# Side-chain changes in a minibinder against an Acidobacteriota response regulatory domain

A tyrosine on one of the target's helices stood out in a site otherwise rich in histidines and charged residues. The target was a response regulatory domain-containing protein from Acidobacteriota, and all changes were made to a 66-residue minibinder that faced it with two helices.

Target sequence: MPATAQKSAQPSVRQSAPQSARQSTIKILYAESDEPTLTAQAEEMRKVGHGVTTALNRQAVQEALRRDAFDLVILGATLSRDDRHHLPYMVKKAHEGTKVLVMHAGTHHHEVDAAVDSNLSMHLILERIATLLQPTDVD

Starting binder: SRAAIRRRMAELAAEYAELYRRVDAVYNAYYRAGKRDRDYYFGLANVVWDRIFDVWDEYERLERRL

Folding the sequences together gives this model.
């Protein structure tokens, strides 16, 4: 039997991303009221592999939640006080399993899973995201 | 006294639970309302949230004294 013999293993070429459920397939809804901040920080999250949907106001958050399910909603530092009150409740109302991170230290809602200082560096925010979404080992 | 602190904390915990029931009722009304009434119900919700934060802050202050 003639085999085209050079090598029998072909690499299964994987595209760069998200073949592993743990590294790069966190779906994030990220809200800010300042578009330059939103764009820059969403890009940083995308660089580490997160799927990021952006929203510039409360209505856009509500529309996004209606259309899709997310692992995490990030309520950014440029959102108003009123939005920081309403949105955690509204996120959990839409999907109770979705985690909520608020970039305002001292936020104390039942619906907030993590509150971080608004001045925290993106590196530390990304670490907090990873910790917040770490699955429990179920062996 | 620590007993008095615990009694006050129990009162605050009961008020906190009632306020969350009230905020849920406000949002239920919001979802039933047309968009022209939406700002009214957000205003009501903001008042309830402000009280919830005050109650939580006082509870936490007392808890630190135990």
């Amino acid at each position: 039997m003639p085999a085209t013999a050079q090598k029998s293993a072909q690499p299964s070429v994987r595209q760069s991303a998200p073949q592993s459920a743990r590294q790069s397939t966190i779906k994030i809804l990220y809200a800010e009221s300042d578009e330059p901040t939103l764009t820059a920080q969403a890009e940083e999250m995308r660089k580490v592999g997160h799927g990021v949907t952006t929203a510039l106001n409360r209505q856009a958050v509500q529309e996004a939640l209606r259309r899709d399910a997310f692992d995490l909603v990030i309520l950014g530092a440029t959102l108003s006080r009123d939005d920081r009150h309403h949105l955690p409740y509204m996120v959990k109302k839409a999907h109770e399993g979705t985690k909520v991170l608020v970039m305002h230290a001292g936020t104390h809602h039942h619906e907030v899973d993590a509150a971080v200082d608004s001045n925290l560096s993106m590196h530390l925010i990304l670490e907090r995201i990873a910790t917040l979404l770490q699955p429990t080992d179920v062996d | 006294s620590r007993a008095a602190i615990r009694r006050r904390m129990a009162e605050l915990a009961a008020e906190y639970a009632e306020l969350y029931r009230r905020v849920d009722a406000v949002y239920n009304a919001y979802y039933r309302a047309g968009k022209r009434d939406r700002d009214y119900y957000f205003g009501l919700a903001n008042v309830v949230w402000d009280r919830i934060f005050d109650v939580w802050d006082e509870y936490e202050r007392l808890e630190r004294r135990l």

Structures and outcomes were both computed, not measured, with each effect judged by comparing predicted interfaces. Every design was built on and compared with the baseline, the best design up to that point.

## 1. Position 42

Changing phenylalanine 42 to asparagine gave a design that scored below the starting baseline. The ring, on helix 2, had packed against target Arg58, His86 and Met90. The variant could not be placed reliably, so lost packing was only a likely explanation.

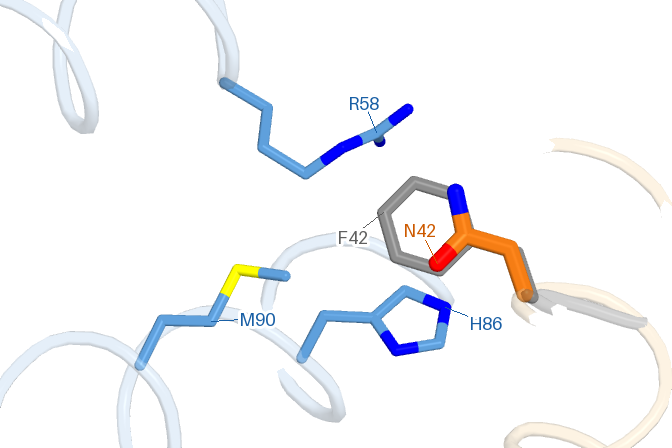
Phenylalanine 42 (gray) to asparagine (orange), overlaid on the earlier pose, with target Arg58, His86 and Met90 in blue. Only one of the repeated predictions is pictured each time, with dashes for its possible hydrogen bonds; some don't hold up in repeat predictions, and the text doesn't count them.

## 2. Position 31

Tyrosine 31 to glycine underperformed in silico. This helix 1 tyrosine had rested against target Lys93. No dependable pose emerged, but glycine offers no side chain for packing and tends to destabilize helices.

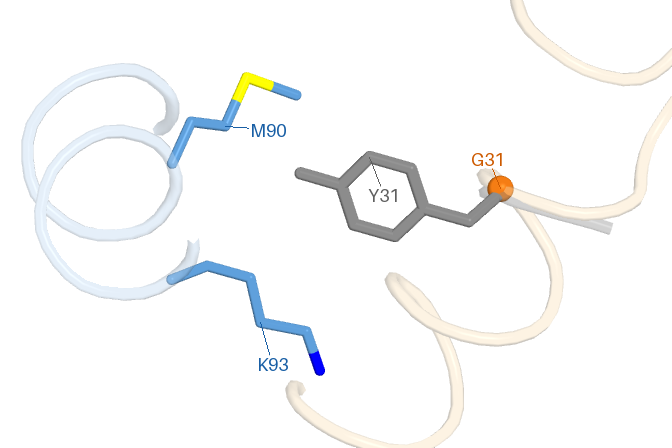
Tyrosine 31 to glycine on the earlier pose, with target Met90 and Lys93.

## 3. Position 46

With asparagine 46 changed to histidine, the design scored below the baseline. The helix 2 amide had hydrogen-bonded to target Asp82 and His86. A bulkier ring may have struggled to satisfy both partners, although its placement was uncertain.

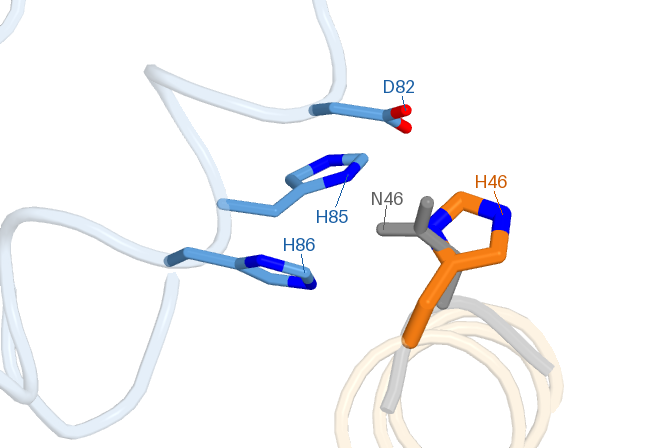
Asparagine 46 to histidine, with target Asp82, His85 and His86.

## 4. Position 27

Tyrosine 27 to phenylalanine scored below the baseline. From helix 1, the tyrosine had touched target His86, Tyr89 and Met90 and hydrogen-bonded to that histidine. Only the hydroxyl was removed, suggesting that the bond mattered, though no reliable pose confirmed this.

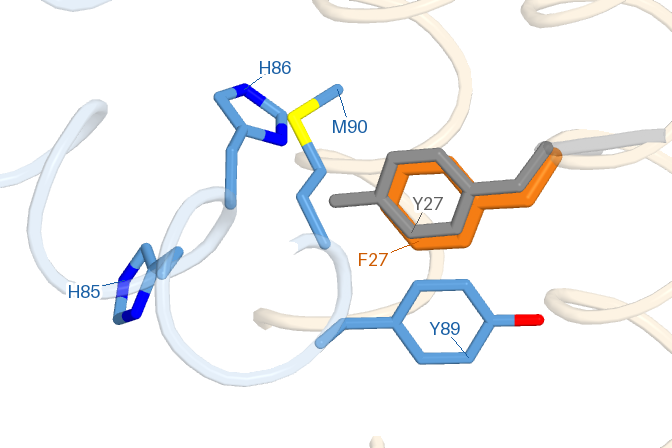
Tyrosine 27 to phenylalanine on the earlier pose, with target His86, Tyr89 and Met90.

## 5. Position 30

The change of tyrosine 30 to methionine underperformed in silico. The helix 1 ring had lain against target Met90, and a flexible chain was perhaps a poor substitute for its flat face. The new arrangement remained unresolved.

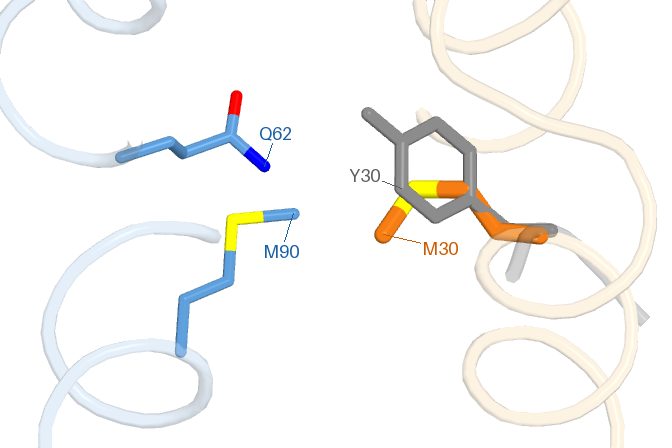
Tyrosine 30 to methionine on the earlier pose, with target Gln62 and Met90.

## 6. Position 46

Asparagine 46 to lysine scored far below the baseline. Lysine could in principle have paired with target Asp82, but no trustworthy pose appeared. Together with the histidine result, this suggested that the space by target Asp82 and His86 suited a short, neutral amide.

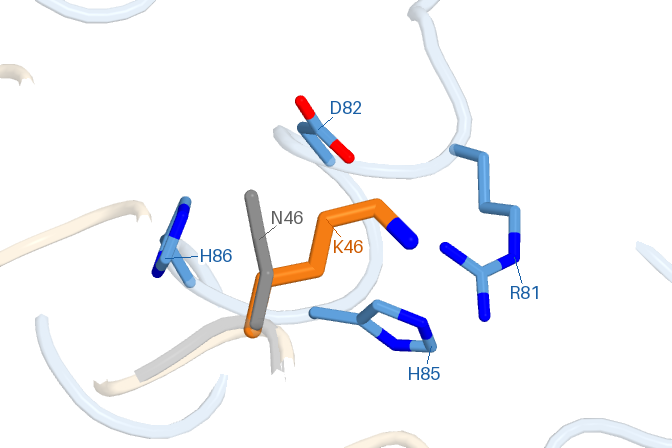
Asparagine 46 to lysine on the earlier pose, with target Arg81, Asp82 and His86.

## 7. Positions 42, 46 and 50

A design combining phenylalanine 42 to histidine, asparagine 46 to tryptophan and aspartate 50 to tyrosine underperformed in silico. It replaced the ring against target Met90, the amide bonded to Asp82 and the acid paired with Arg81. With simultaneous changes and an uncertain pose, the loss could not be assigned to any one.

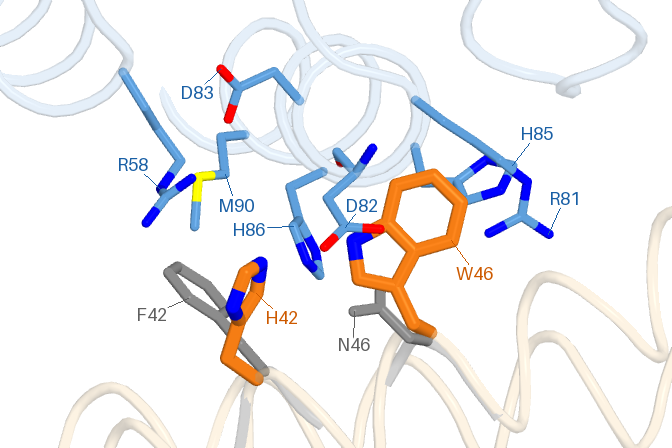
Asparagine 46 to tryptophan and phenylalanine 42 to histidine on the earlier pose, with target Arg58, Asp82, His86 and Met90.

## 8. Position 31

Changing tyrosine 31 to aspartate left the design scoring below the baseline. An acid might have attracted target Lys93, but the complex could not be modelled with confidence. As with glycine, losing the ring's packing against that lysine was a plausible cost.

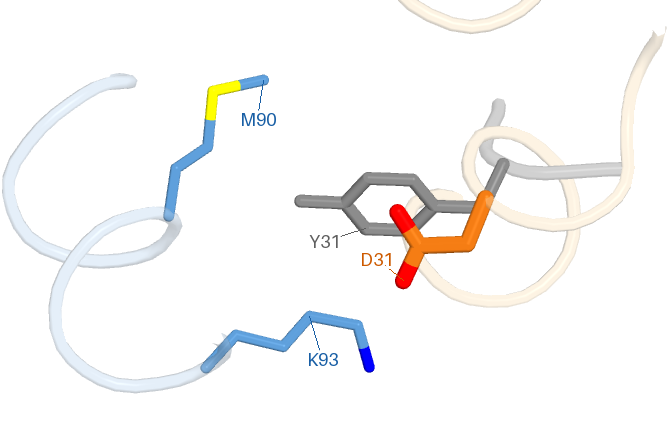
Tyrosine 31 to aspartate, with target Met90 and Lys93.

## 9. Position 28

Asparagine 28 to glutamine underperformed in silico. This helix 1 residue had only grazed target Lys93, and the variant's placement was unclear. The contacts did not explain the result.

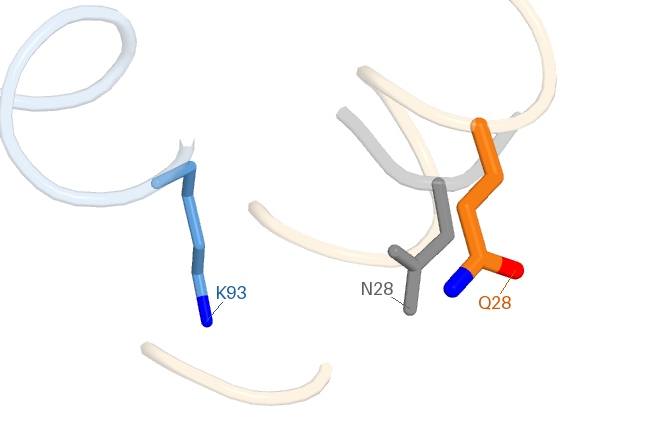
Asparagine 28 to glutamine, with target Lys93.

## 10. Position 42

Phenylalanine 42 to lysine scored far below the baseline, which was still the starting binder. The change gave up aromatic packing against target His86 and Met90, and may have brought a positive charge near target Arg58. Without a credible pose, the two possible costs could not be separated.

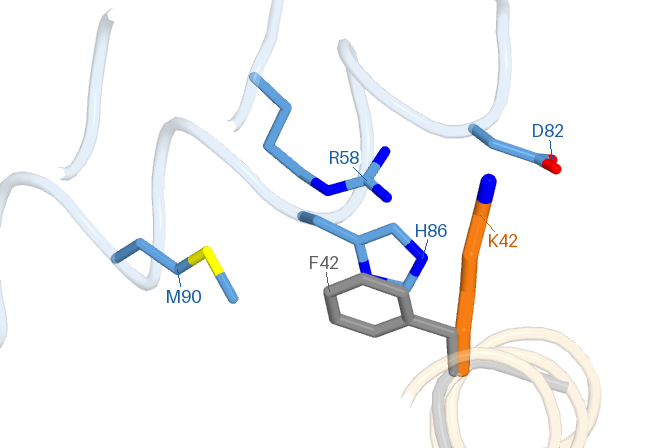
Phenylalanine 42 to lysine on the earlier pose, with target Arg58, His86 and Met90.

## 11. Position 53

Phenylalanine 53 to aspartate scored far above the baseline and was carried forward. The helix 2 ring had sat against target His85, His108 and His109. Aspartate instead formed a salt bridge with target Arg81 and hydrogen bonds with His85 and His108. A carboxylate probably suited this cluster of hydrogen-bond donors better than a nonpolar ring did. Binder Tyr16 also moved its packing from target His110 to His108.

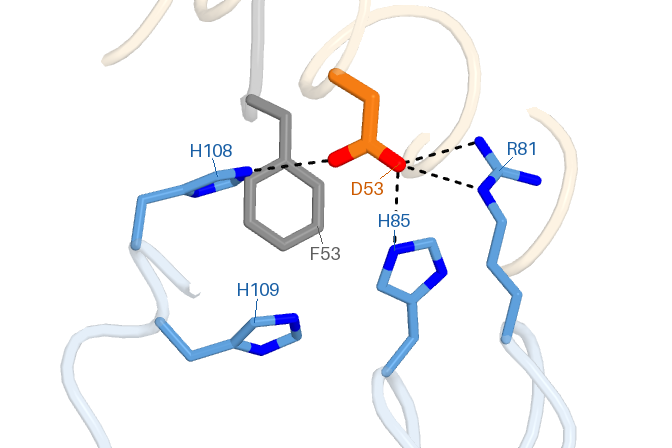
Phenylalanine 53 to aspartate, with target Arg81, His85, His108 and His109.

## 12. Positions 24, 27 and 30

Together, aspartate 24 to tyrosine, tyrosine 27 to tryptophan and tyrosine 30 to tryptophan underperformed heavily in silico. In the new baseline, these helix 1 residues had hydrogen-bonded to target Tyr89, His86 and Gln62, respectively. The larger side chains may have disrupted those bonds or crowded the interface, but the pose was unreliable and no change was isolated.

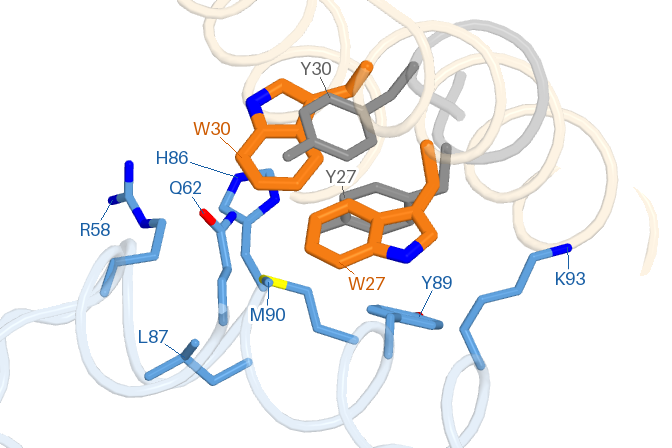
Tyrosines 27 and 30 to tryptophan, with target Gln62, His86, Tyr89 and Met90.

## 13. Position 38

The design with arginine 38 changed to glutamate outperformed the baseline in silico and replaced it. The helix 2 arginine had made no consistent contact, whereas glutamate formed a salt bridge with target Arg58 and a hydrogen bond with Gln62. The charge reversal seemed to outweigh costs elsewhere: binder Tyr30 lost its contacts with target Gln62 and Met90, and binder Asp24 came near the like-charged target Glu111.

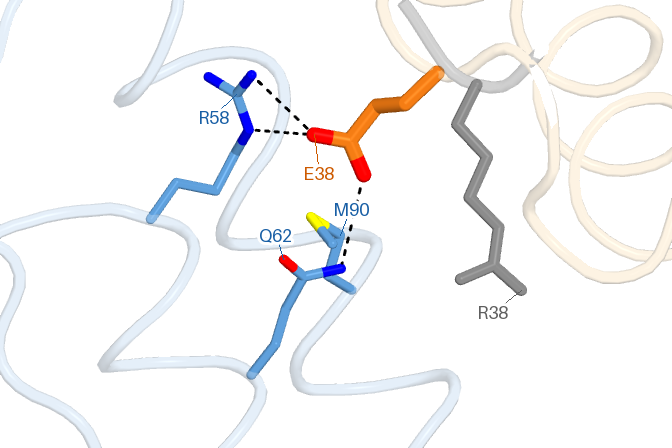
Arginine 38 to glutamate, with target Arg58, Gln62 and Met90.

## 14. Position 42

Phenylalanine 42 to glutamine scored far below the baseline. The binder adopted a different pose, in which glutamine lay against target Tyr89 instead of Arg58, His86 and Met90. In this baseline, the ring apparently helped to set the binder's orientation.

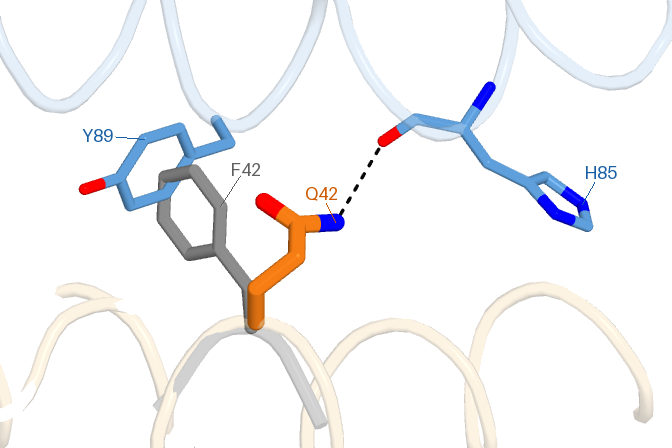
Phenylalanine 42 to glutamine, with the old binder overlaid on the new pose beside target His85 and Tyr89.

## 15. Position 20

Tyrosine 20 to aspartate scored about level with the baseline and was not kept. The helix 1 tyrosine had hydrogen-bonded to target Glu111 and the His110 backbone, and aspartate still touched and bonded to His110. Binder Glu60 gained a hydrogen bond to target His108, while binder Tyr16 and Glu38 lost theirs to target His108 and Gln62, respectively. Gains and losses may have cancelled.

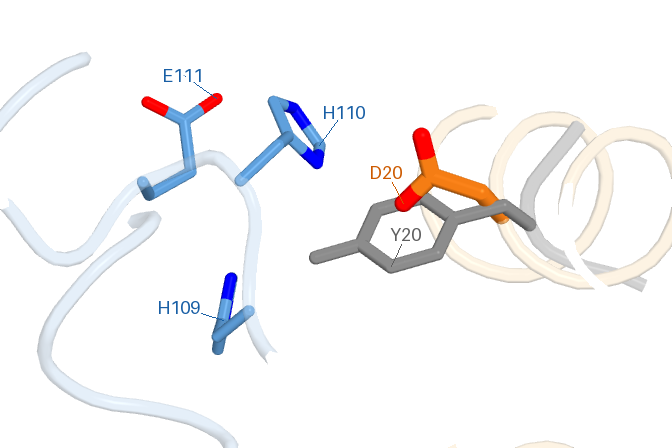
Tyrosine 20 to aspartate, with target His109, His110 and Glu111.

## 16. Position 42

Changing phenylalanine 42 to serine made the design underperform by a wide margin in silico. Serine hydrogen-bonded to target Arg58 and, through its backbone, to His86, but of the ring's packing partners it kept only His86. Binder Asp53 gained a bond to target His109, and binder Tyr16 lost one to target His108. The new polar contacts apparently did not compensate for the lost packing.

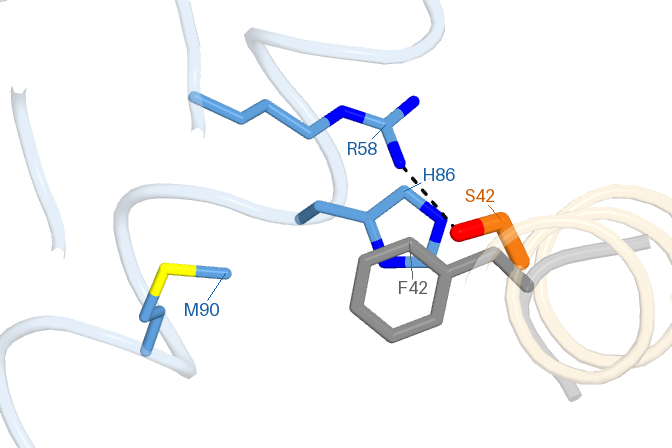
Phenylalanine 42 to serine, with target Arg58, His86 and Met90.

## 17. Position 53

Aspartate 53 to glutamine scored far below the baseline. The salt bridge to target Arg81 and the hydrogen bonds to His85 and His108 gave way to a glancing contact with Arg81. Since both glutamine and phenylalanine fared much worse than aspartate, the position seemed to need a short, negatively charged side chain.

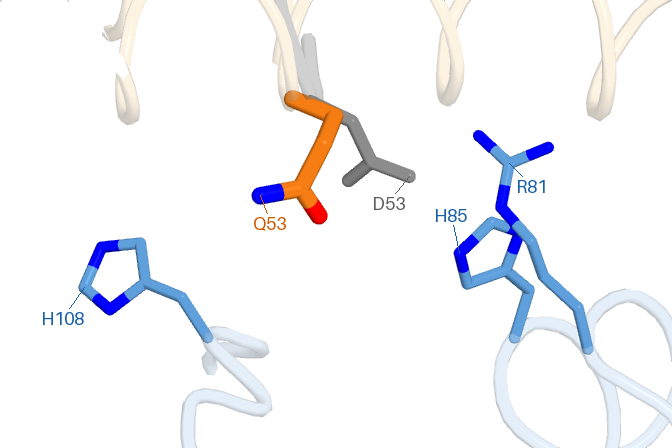
Aspartate 53 to glutamine, with target Arg81, His85 and His108.

## 18. Positions 42, 56 and 59

A design combining phenylalanine 42 to glutamine, tryptophan 56 to threonine and tyrosine 59 to glutamate scored above the baseline, and all three helix 2 changes were kept. In a shifted pose, binder Gln42 left the ring's former partners for target Asp82. Binder Thr56 touched target His108 and His109, where tryptophan had touched only His108. Binder Glu59 hydrogen-bonded to target His110, whereas tyrosine had lacked a steady partner.

Binder Tyr16 moved its hydrogen bonds from target His108 to Glu111 and the His110 backbone, to which binder Tyr20 no longer bonded. Glutamine 42 alone had done badly, so one or both accompanying changes presumably offset or accommodated it, but neither could be credited individually.

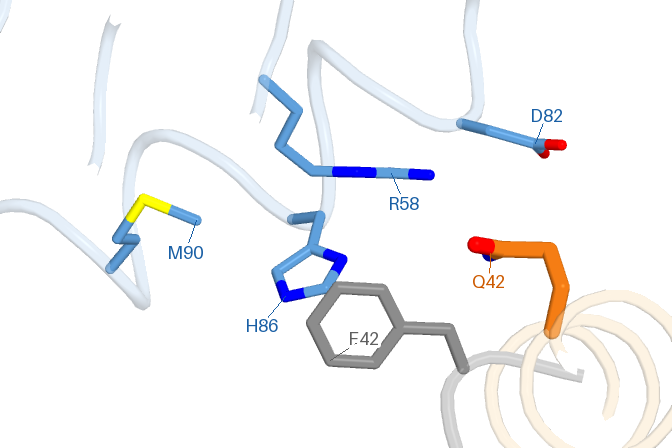
Phenylalanine 42 to glutamine, with target Arg58, Asp82, His86 and Met90.

## 19. Position 16

Tyrosine 16 to leucine underperformed in silico. The helix 1 tyrosine had packed against and hydrogen-bonded to target His110 and Glu111, while leucine made no lasting contact. As the pose shifted, binder Tyr20 moved from target Tyr89 and Glu111 to the histidines of the loop, and binder Asp24 lost its bond to target Tyr89. Tyrosine's reach and hydroxyl probably helped to hold the binder at this loop.

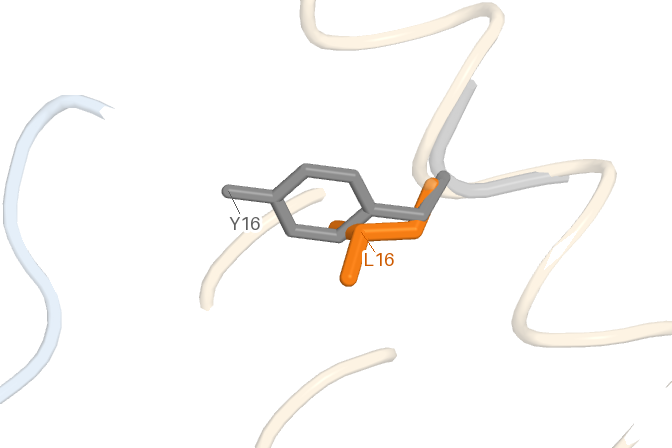
Tyrosine 16 to leucine, with the old binder overlaid on the new pose.

## What the predictions favored

Design 18 was the best overall, scoring far above the starting binder with a confidently predicted interface. It carried arginine 38 to glutamate, phenylalanine 42 to glutamine, phenylalanine 53 to aspartate, tryptophan 56 to threonine and tyrosine 59 to glutamate.

Final binder: SRAAIRRRMAELAAEYAELYRRVDAVYNAYYRAGKRDEDYYQGLANVVWDRIDDVTDEEERLERRL

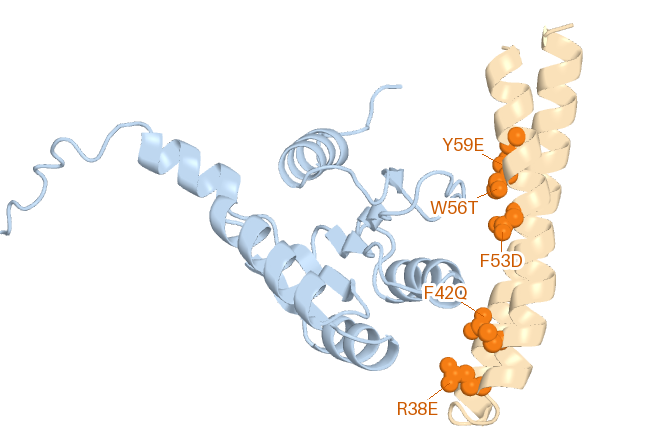
The final complex, with the target pale blue, the binder pale orange and side chains that differ from the start as orange spheres.

Above all, the predictions favored acids on helix 2 facing the target's arginines. Binder Asp53 gave the largest gain and joined Asp50 at target Arg81, while binder Glu38 paired with target Arg58. Between them, a compact amide at binder position 46 bonded to target Asp82, and binder Trp49, never varied, covered target His85 and His109. Binder Thr56 and Glu59 met the target's histidine loop, but were supported only as a set with Gln42.

On helix 1, the predictions favored tyrosines at positions 16, 27, 30 and 31, which could offer both packing and hydrogen bonds, whereas position 20 tolerated aspartate. They disfavored enlarging positions 24, 27 and 30 together, placing histidine or lysine at 46, replacing phenylalanine 42 with a polar residue on its own, and giving up the negative charge at 53.